The target is small ribosomal subunit protein uS10 from Thermococcus kodakarensis.

Its sequence: MQKARIKLASTNIKALNEVTDQIKQIAERTGVRMSGPIPLPTKRIRITTRKSPDGEGSATFDRFELRVHKRLVDIEADERAMRQIMRIRVPEDVTIEIELIS

Our starting antibody Fv: VH: QVQLQQWGAGLLKPSETLSLTCAVYGGSFTDVDYSWIRQPPGKGLEWIGEIDDSGNPDYNPSLKSRVTMSVDTSKNQFSLKVSSVTAADTAVYFCARDDDSETNQRVWGKGTTVTVSS VL: QSVLTQPPSASGTPGQRVSISCSGSSSKMEKALVWWYQQLPGTAPKLLIFVNKFRPSGVPDRFSGSKSGTSASLAISGLRSEDEADYYCAAFLRPERLEVFGTGTKVTVL

Backbone model:
Amino acid sequence: MQKARIKLASTNIKALNEVTDQIKQIAERTGVRMSGPIPLPTKRIRITTRKSPDGEGSATFDRFELRVHKRLVDIEADERAMRQIMRIRVPEDVTIEIELIS
Amino acid sequence: QVQLQQWGAGLLKPSETLSLTCAVYGGSFTDVDYSWIRQPPGKGLEWIGEIDDSGNPDYNPSLKSRVTMSVDTSKNQFSLKVSSVTAADTAVYFCARDDDSETNQRVWGKGTTVTVSS
Amino acid sequence: QSVLTQPPSASGTPGQRVSISCSGSSSKMEKALVWWYQQLPGTAPKLLIFVNKFRPSGVPDRFSGSKSGTSASLAISGLRSEDEADYYCAAFLRPERLEVFGTGTKVTVL
Repeated sequence: MQKARIKLASTNIKALNEVTDQIKQIAERTGVRMSGPIPLPTKRIRITTRKSPDGEGSATFDRFELRVHKRLVDIEADERAMRQIMRIRVPEDVTIEIELIS
Repeated sequence: QVQLQQWGAGLLKPSETLSLTCAVYGGSFTDVDYSWIRQPPGKGLEWIGEIDDSGNPDYNPSLKSRVTMSVDTSKNQFSLKVSSVTAADTAVYFCARDDDSETNQRVWGKGTTVTVSS
Repeated sequence: QSVLTQPPSASGTPGQRVSISCSGSSSKMEKALVWWYQQLPGTAPKLLIFVNKFRPSGVPDRFSGSKSGTSASLAISGLRSEDEADYYCAAFLRPERLEVFGTGTKVTVL
């Protein structure tokens, strides 16, 4: 059986879960098999900025961390299901990639 | 088995508004996206846009300023309007429903020939 | 400009193999999924291939699809006179939410 692998990533867990819930609803409506959503390792991106611009005293820095949450969903490569999945309205802070696997 | 029936005026003058309607039979109108695709004589297919059952459209950017799509759930119908037509809008216009549980694929209407006179 | 480019024509004799390319210009095509349609004169398009390579029920296995990078291909093996038609690729592009059709290929059986 050929499957489509859907990779989702976002800094916003709520938005990510909303998209995975829509994929689940499509699988139920079209009667296809689905596995996941499987959480993948969270990517952490550190950003350091200089905090004190006044030029006197010791330099200070702020540290910020972005967390990119990831999900993986496998679903049967069915025409109805795939057509609907490609048309999900995805929030701008969520990325979605679809690839074929065997 | 889902079937589509489409109609509208087939002959228009330049600057008029094209108006086409497509009715859905043999299936639920909800939870499905609907599309319009056109084909000028001797030329290729051009996607005009799609609309969900709640009336949220997406349009081809090249046509967006002149195109309006709508749904009427009480009649199981969806519609296309193209304003300010020219000879370039002469084409066969197809409606489509993006789901059919029996064929597991998009259902196409038979097409409506629209001619814009010079 | 979102365009899928196909050769304008292709031809072969009965029994031969004919291939039709479909290419896009951007990285968006690299991740896009491709549909293929057959269109006989005066009719609506008929689905041959979905999601790059799958055949719906009722489509003969002499029709096959593949995709590599930004290029997809439809192959017709064992060419028959009834295969004389126009062929279109199609993709739905994200994030634009835009369906695009290829420029079309007229297949002639000699």

Every structure and binding effect that follows is predicted by computer, not measured at the bench.

Our first candidate is VH D31H/R106M, numbering sequentially along each chain, and its predicted affinity is higher than the starting design's. VH Arg106 sits near two like charges, the target's Arg83 and Arg87. Methionine still rests against Arg83, presumably without the repulsion, and its backbone hydrogen-bonds to target Glu79. VH His31 adds hydrogen bonds to target Arg29 and, through its backbone, to Arg80 and Gln84. Either mutation could be responsible, and both enter the incumbent, our best design so far.

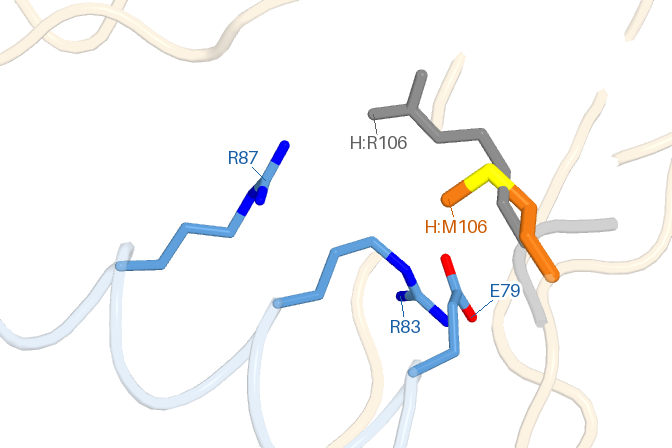
VH R106M beside target Glu79, Arg83 and Arg87, with the old side chain gray, the new one orange and target residues blue. Each close-up shows one of several predicted models, with close polar atoms joined by dashes; the text counts only contacts that most of the models share.

With VH H31W/D98Q, binding is expected to decrease relative to the incumbent. Tryptophan still lies against target Arg29 but makes none of histidine's hydrogen bonds. In CDR-H3, glutamine gives up salt bridges to target Arg80 and Arg83, although it gains a bond to the Arg80 backbone. Either loss might matter.

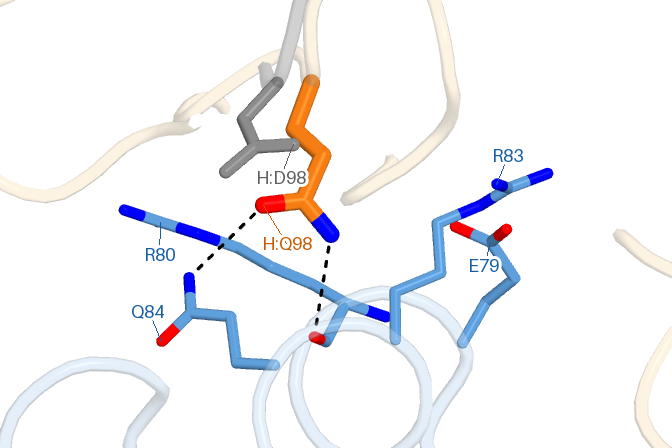
VH D98Q with target Glu79, Arg80, Arg83 and Gln84.

Introducing VH E50A lowers the predicted affinity. This CDR-H2 glutamate both packs against target Arg87 and pairs with its charge, while alanine hardly reaches it. Since the mutation comes alone, we can reasonably infer that a long, acidic side chain suits this spot.

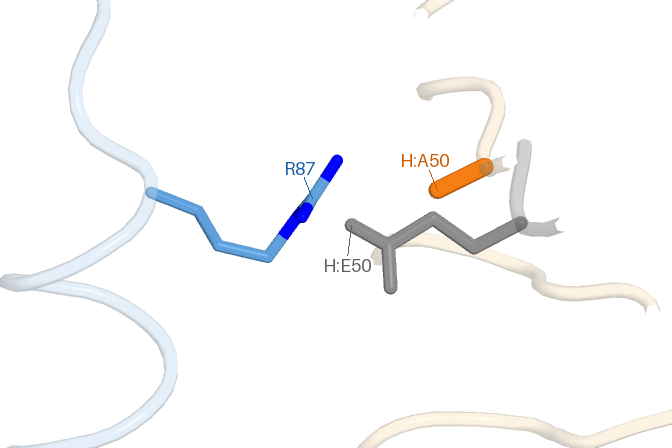
VH E50A with target Arg87.

Against the incumbent, VH N104G/M106Y is predicted to give a poorer binder. VH Asn104 hydrogen-bonds to target Asp78 and the backbones of Thr30 and Arg80; glycine makes almost no contact. Tyrosine stays against target Arg83 but loses the backbone bond to Glu79. We cannot separate the two effects.

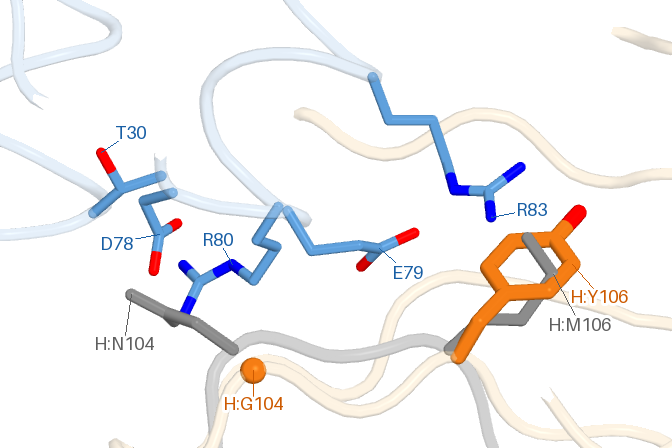
VH N104G/M106Y with target Thr30, Asp78, Glu79, Arg80 and Arg83.

The VH N104E/VL L98E mutant should, by prediction, bind less avidly than the incumbent. VH Glu104 loses asparagine's hydrogen bonds and puts a negative charge beside target Asp78. VL position 98 has no lasting target contact before or after, so suspicion falls on the neighboring acids.

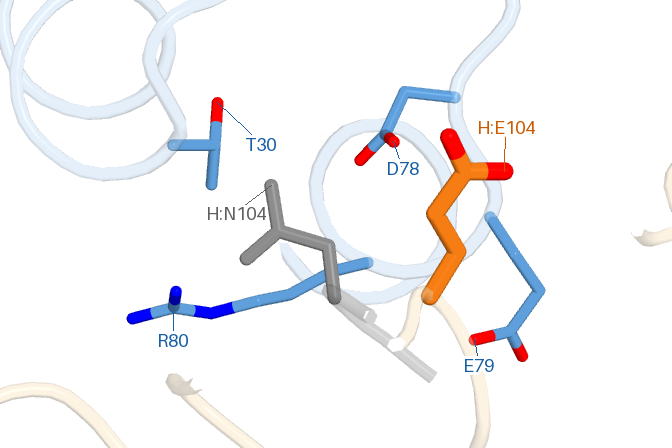
VH N104E with target Thr30, Asp78, Glu79 and Arg80.

The binder with VL F50Y/F92R is expected to bind about as avidly as the incumbent, which stays. The framework tyrosine keeps contact with target Glu79 but leaves Ala77 and Asp78. In CDR-L3, arginine keeps target Met86 and trades Arg87 for Arg83, a like charge. New VH contacts with target Arg87 may compensate, though VH Glu50 loses its bridge there.

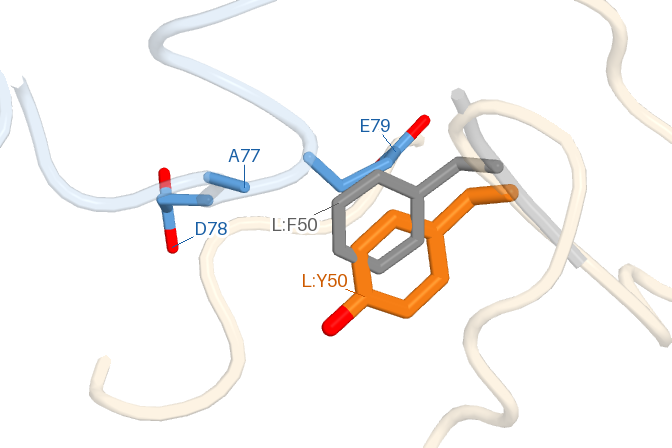
VL F50Y with target Ala77, Asp78 and Glu79.

Now take VH N104E alone: predicted affinity is lower than the incumbent's. Again the hydrogen bonds disappear, the acid faces target Asp78, and VH Asp98 loses its bridge to target Arg80. So this mutation is costly even without its VL partner, plausibly because repulsion unsettles the loop.

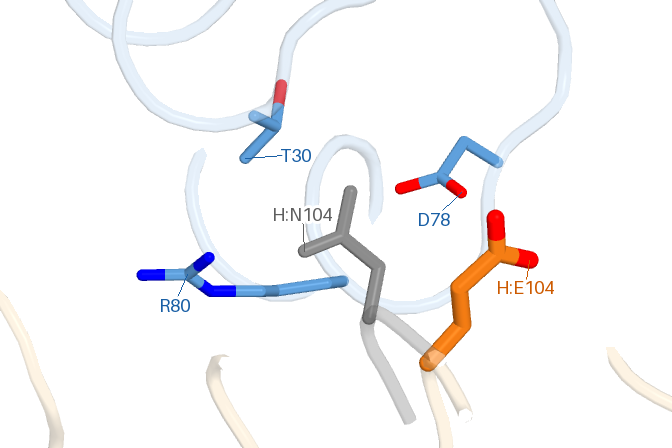
VH N104E with target Thr30, Asp78 and Arg80.

Once we make VH V32L/VL V51A, binding is expected to increase. VH position 32 only grazes target Arg80 either way. VL Ala51 lets go of target Leu100 but keeps Met82, which VL Trp35 and VL Phe50 now also reach. Perhaps the smaller residue lets those rings settle closer, though we cannot credit it alone. Both mutations go forward.

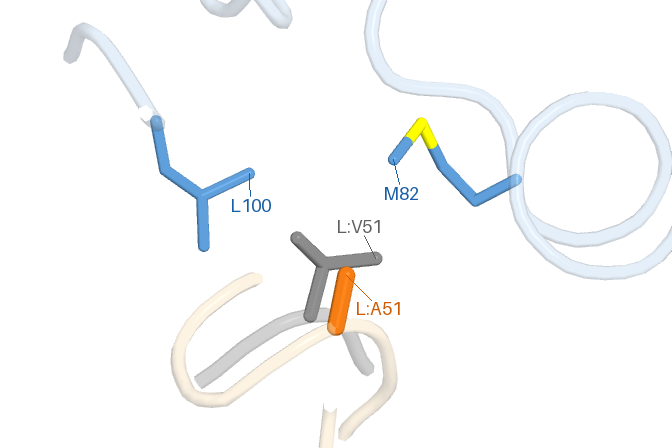
VL V51A with target Met82 and Leu100.

Introducing VH M106Q/VL F92V decreases the computed affinity. Glutamine gains a hydrogen bond to target Arg83 and loses the backbone bond to Glu79. Valine touches target Met86 and Arg87 just as phenylalanine does, though it has less surface to offer. These contacts give no clear explanation.

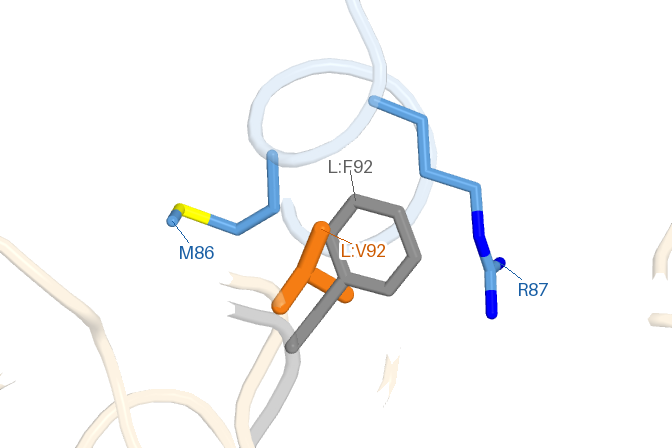
VL F92V with target Met86 and Arg87.

Against the incumbent, VL K53I is predicted to make a slightly better binder, and we keep it. This CDR-L2 lysine hydrogen-bonds to target Ser102 and the Leu100 backbone. Isoleucine gives up both bonds but stays against Leu100, while VL Phe54 picks up target Ile101. A nonpolar side chain may fit this greasy strand a little better.

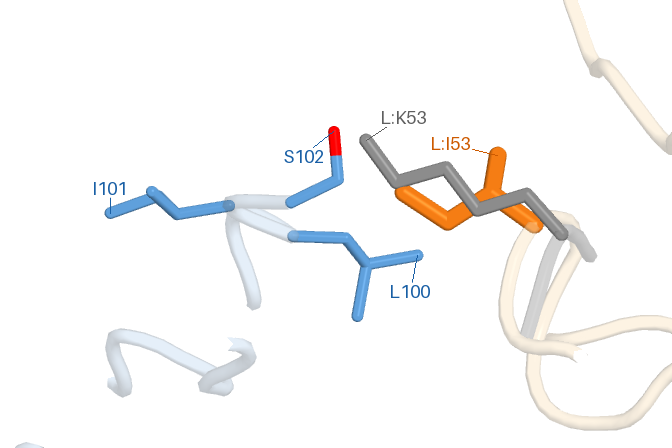
VL K53I with target Leu100, Ile101 and Ser102.

The VH D33Q/D98Q mutant is expected to bind much as the incumbent does, and is not adopted. The aspartates form salt bridges with target Arg87 and Arg80, respectively; the glutamines simply lie against them. Those bridges may be dispensable here, or new contacts, such as VH Leu32 against target Arg80, may offset their loss.

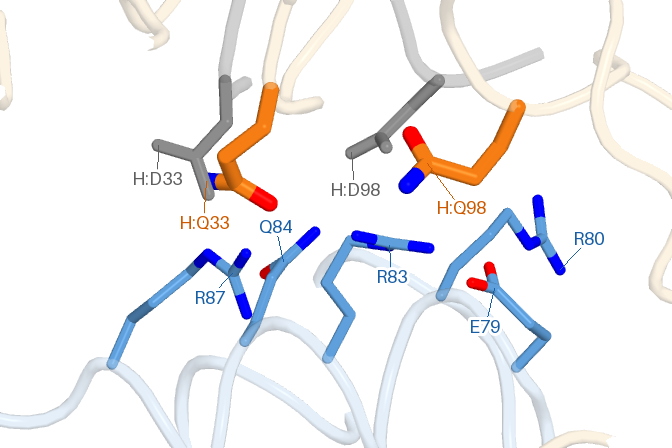
VH D33Q/D98Q with target Glu79, Arg80, Arg83, Gln84 and Arg87.

The binder with VH M106Y/VL K31I should, as modelled, bind slightly less avidly than the incumbent. Tyrosine again keeps target Arg83 and forfeits the backbone bond to Glu79. VL position 31 merely brushes target Met86 in both forms, making tyrosine the likelier, though unproven, cause.

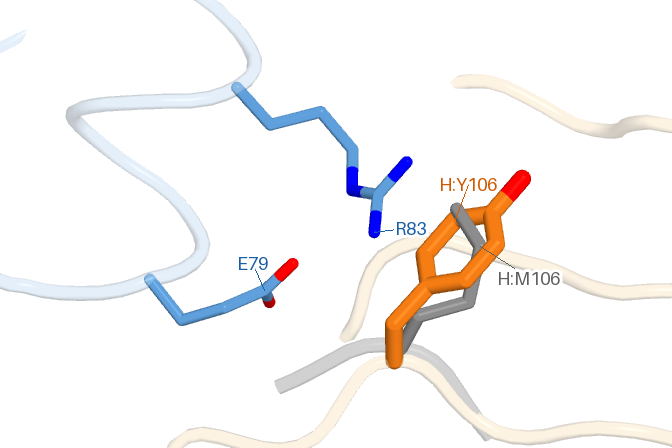
VH M106Y with target Glu79 and Arg83.

For VH E50D/VL F54W, predicted affinity is lower than the incumbent's. The shorter acid retains the salt bridge to target Arg87 but no longer packs against it. Tryptophan spreads onto target Lys3, Ala4 and Met82 while leaving Ile101. Either change could be at fault, but notice that a broader footprint guarantees nothing.

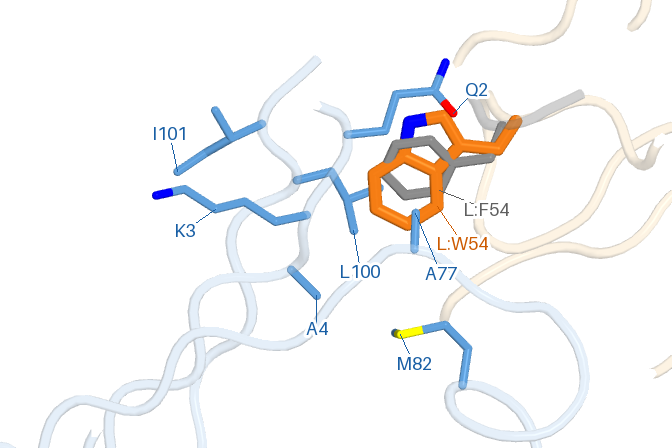
VL F54W with target Gln2, Lys3, Ala4, Ala77, Met82, Leu100 and Ile101.

With VH N104K/VL I53K, binding is expected to stay about level, so the incumbent stands. VL Lys53 recovers its bond to the target's Leu100 backbone. VH Lys104 keeps only the bond to the target's Thr30 backbone. Losing so much of asparagine's network without an evident penalty suggests that glutamate's trouble here lies largely in its charge.

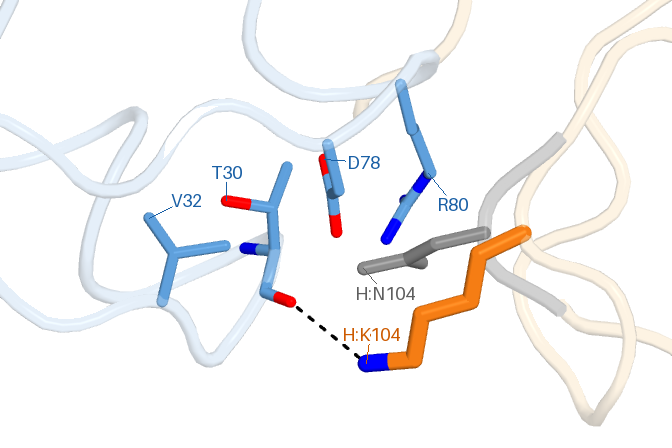
VH N104K with target Thr30, Val32, Asp78 and Arg80.

Introducing VH M106E/VL F50Y reduces the predicted affinity. Glutamate forms a salt bridge with target Arg83, but it also sits near the acidic Glu79 and loses the backbone bond to it. Tyrosine preserves phenylalanine's packing and adds a bond to the target's Ala77 backbone. Repulsion is the more plausible culprit, though this pair cannot prove it.

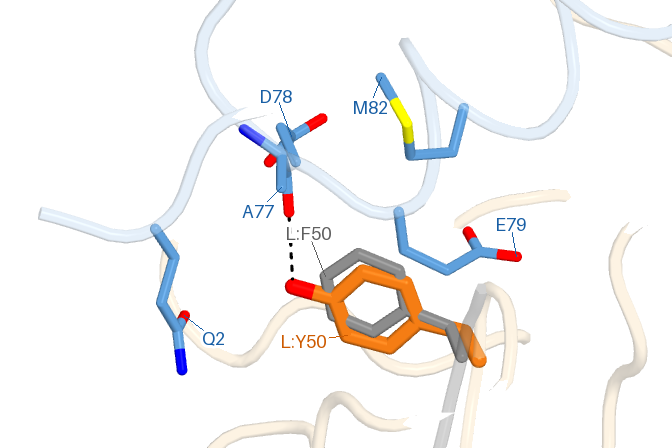
VL F50Y with target Gln2, Ala77, Asp78, Glu79 and Met82.

The best design overall therefore carries VH D31H/V32L/R106M and VL V51A/K53I. It is predicted to bind far better than the start, with a confidently modelled interface.

Its sequence: VH: QVQLQQWGAGLLKPSETLSLTCAVYGGSFTHLDYSWIRQPPGKGLEWIGEIDDSGNPDYNPSLKSRVTMSVDTSKNQFSLKVSSVTAADTAVYFCARDDDSETNQMVWGKGTTVTVSS VL: QSVLTQPPSASGTPGQRVSISCSGSSSKMEKALVWWYQQLPGTAPKLLIFANIFRPSGVPDRFSGSKSGTSASLAISGLRSEDEADYYCAAFLRPERLEVFGTGTKVTVL

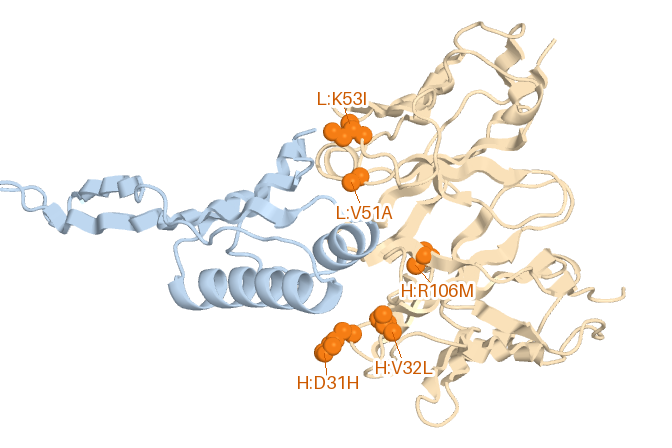
The final complex, with the target pale blue, the binder pale orange and side chains that differ from the start as orange spheres.

So what does uS10 want from a binder? The predictions favor acids facing its arginines, most clearly a glutamate at VH 50 against target Arg87. VL Glu99 and VH Asp33 share that partner, while VH Asp58 meets target Arg89 and VH Asp98 meets target Arg80, although glutamines at VH 33 and 98 are tolerated together.

Where the target's Asp78 and Glu79 lie among its arginines, the favored residues are neutral: methionine at VH 106 and asparagine at VH 104, where lysine also seems tolerable. Histidine at VH 31 covers target Arg29.

For the target's nonpolar Met82, Met86 and Leu100, the best model uses aromatic rings at VL 35, 50, 54 and 92, a small alanine at VL 51 and, by a slight margin, isoleucine at VL 53.

Above all, the predictions argue against glutamate at VH 104 and against trimming VH 50 to alanine. More tentatively, since the evidence comes from paired mutations, they disfavor tryptophan at VH 31 and either charge, glutamine or tyrosine at VH 106.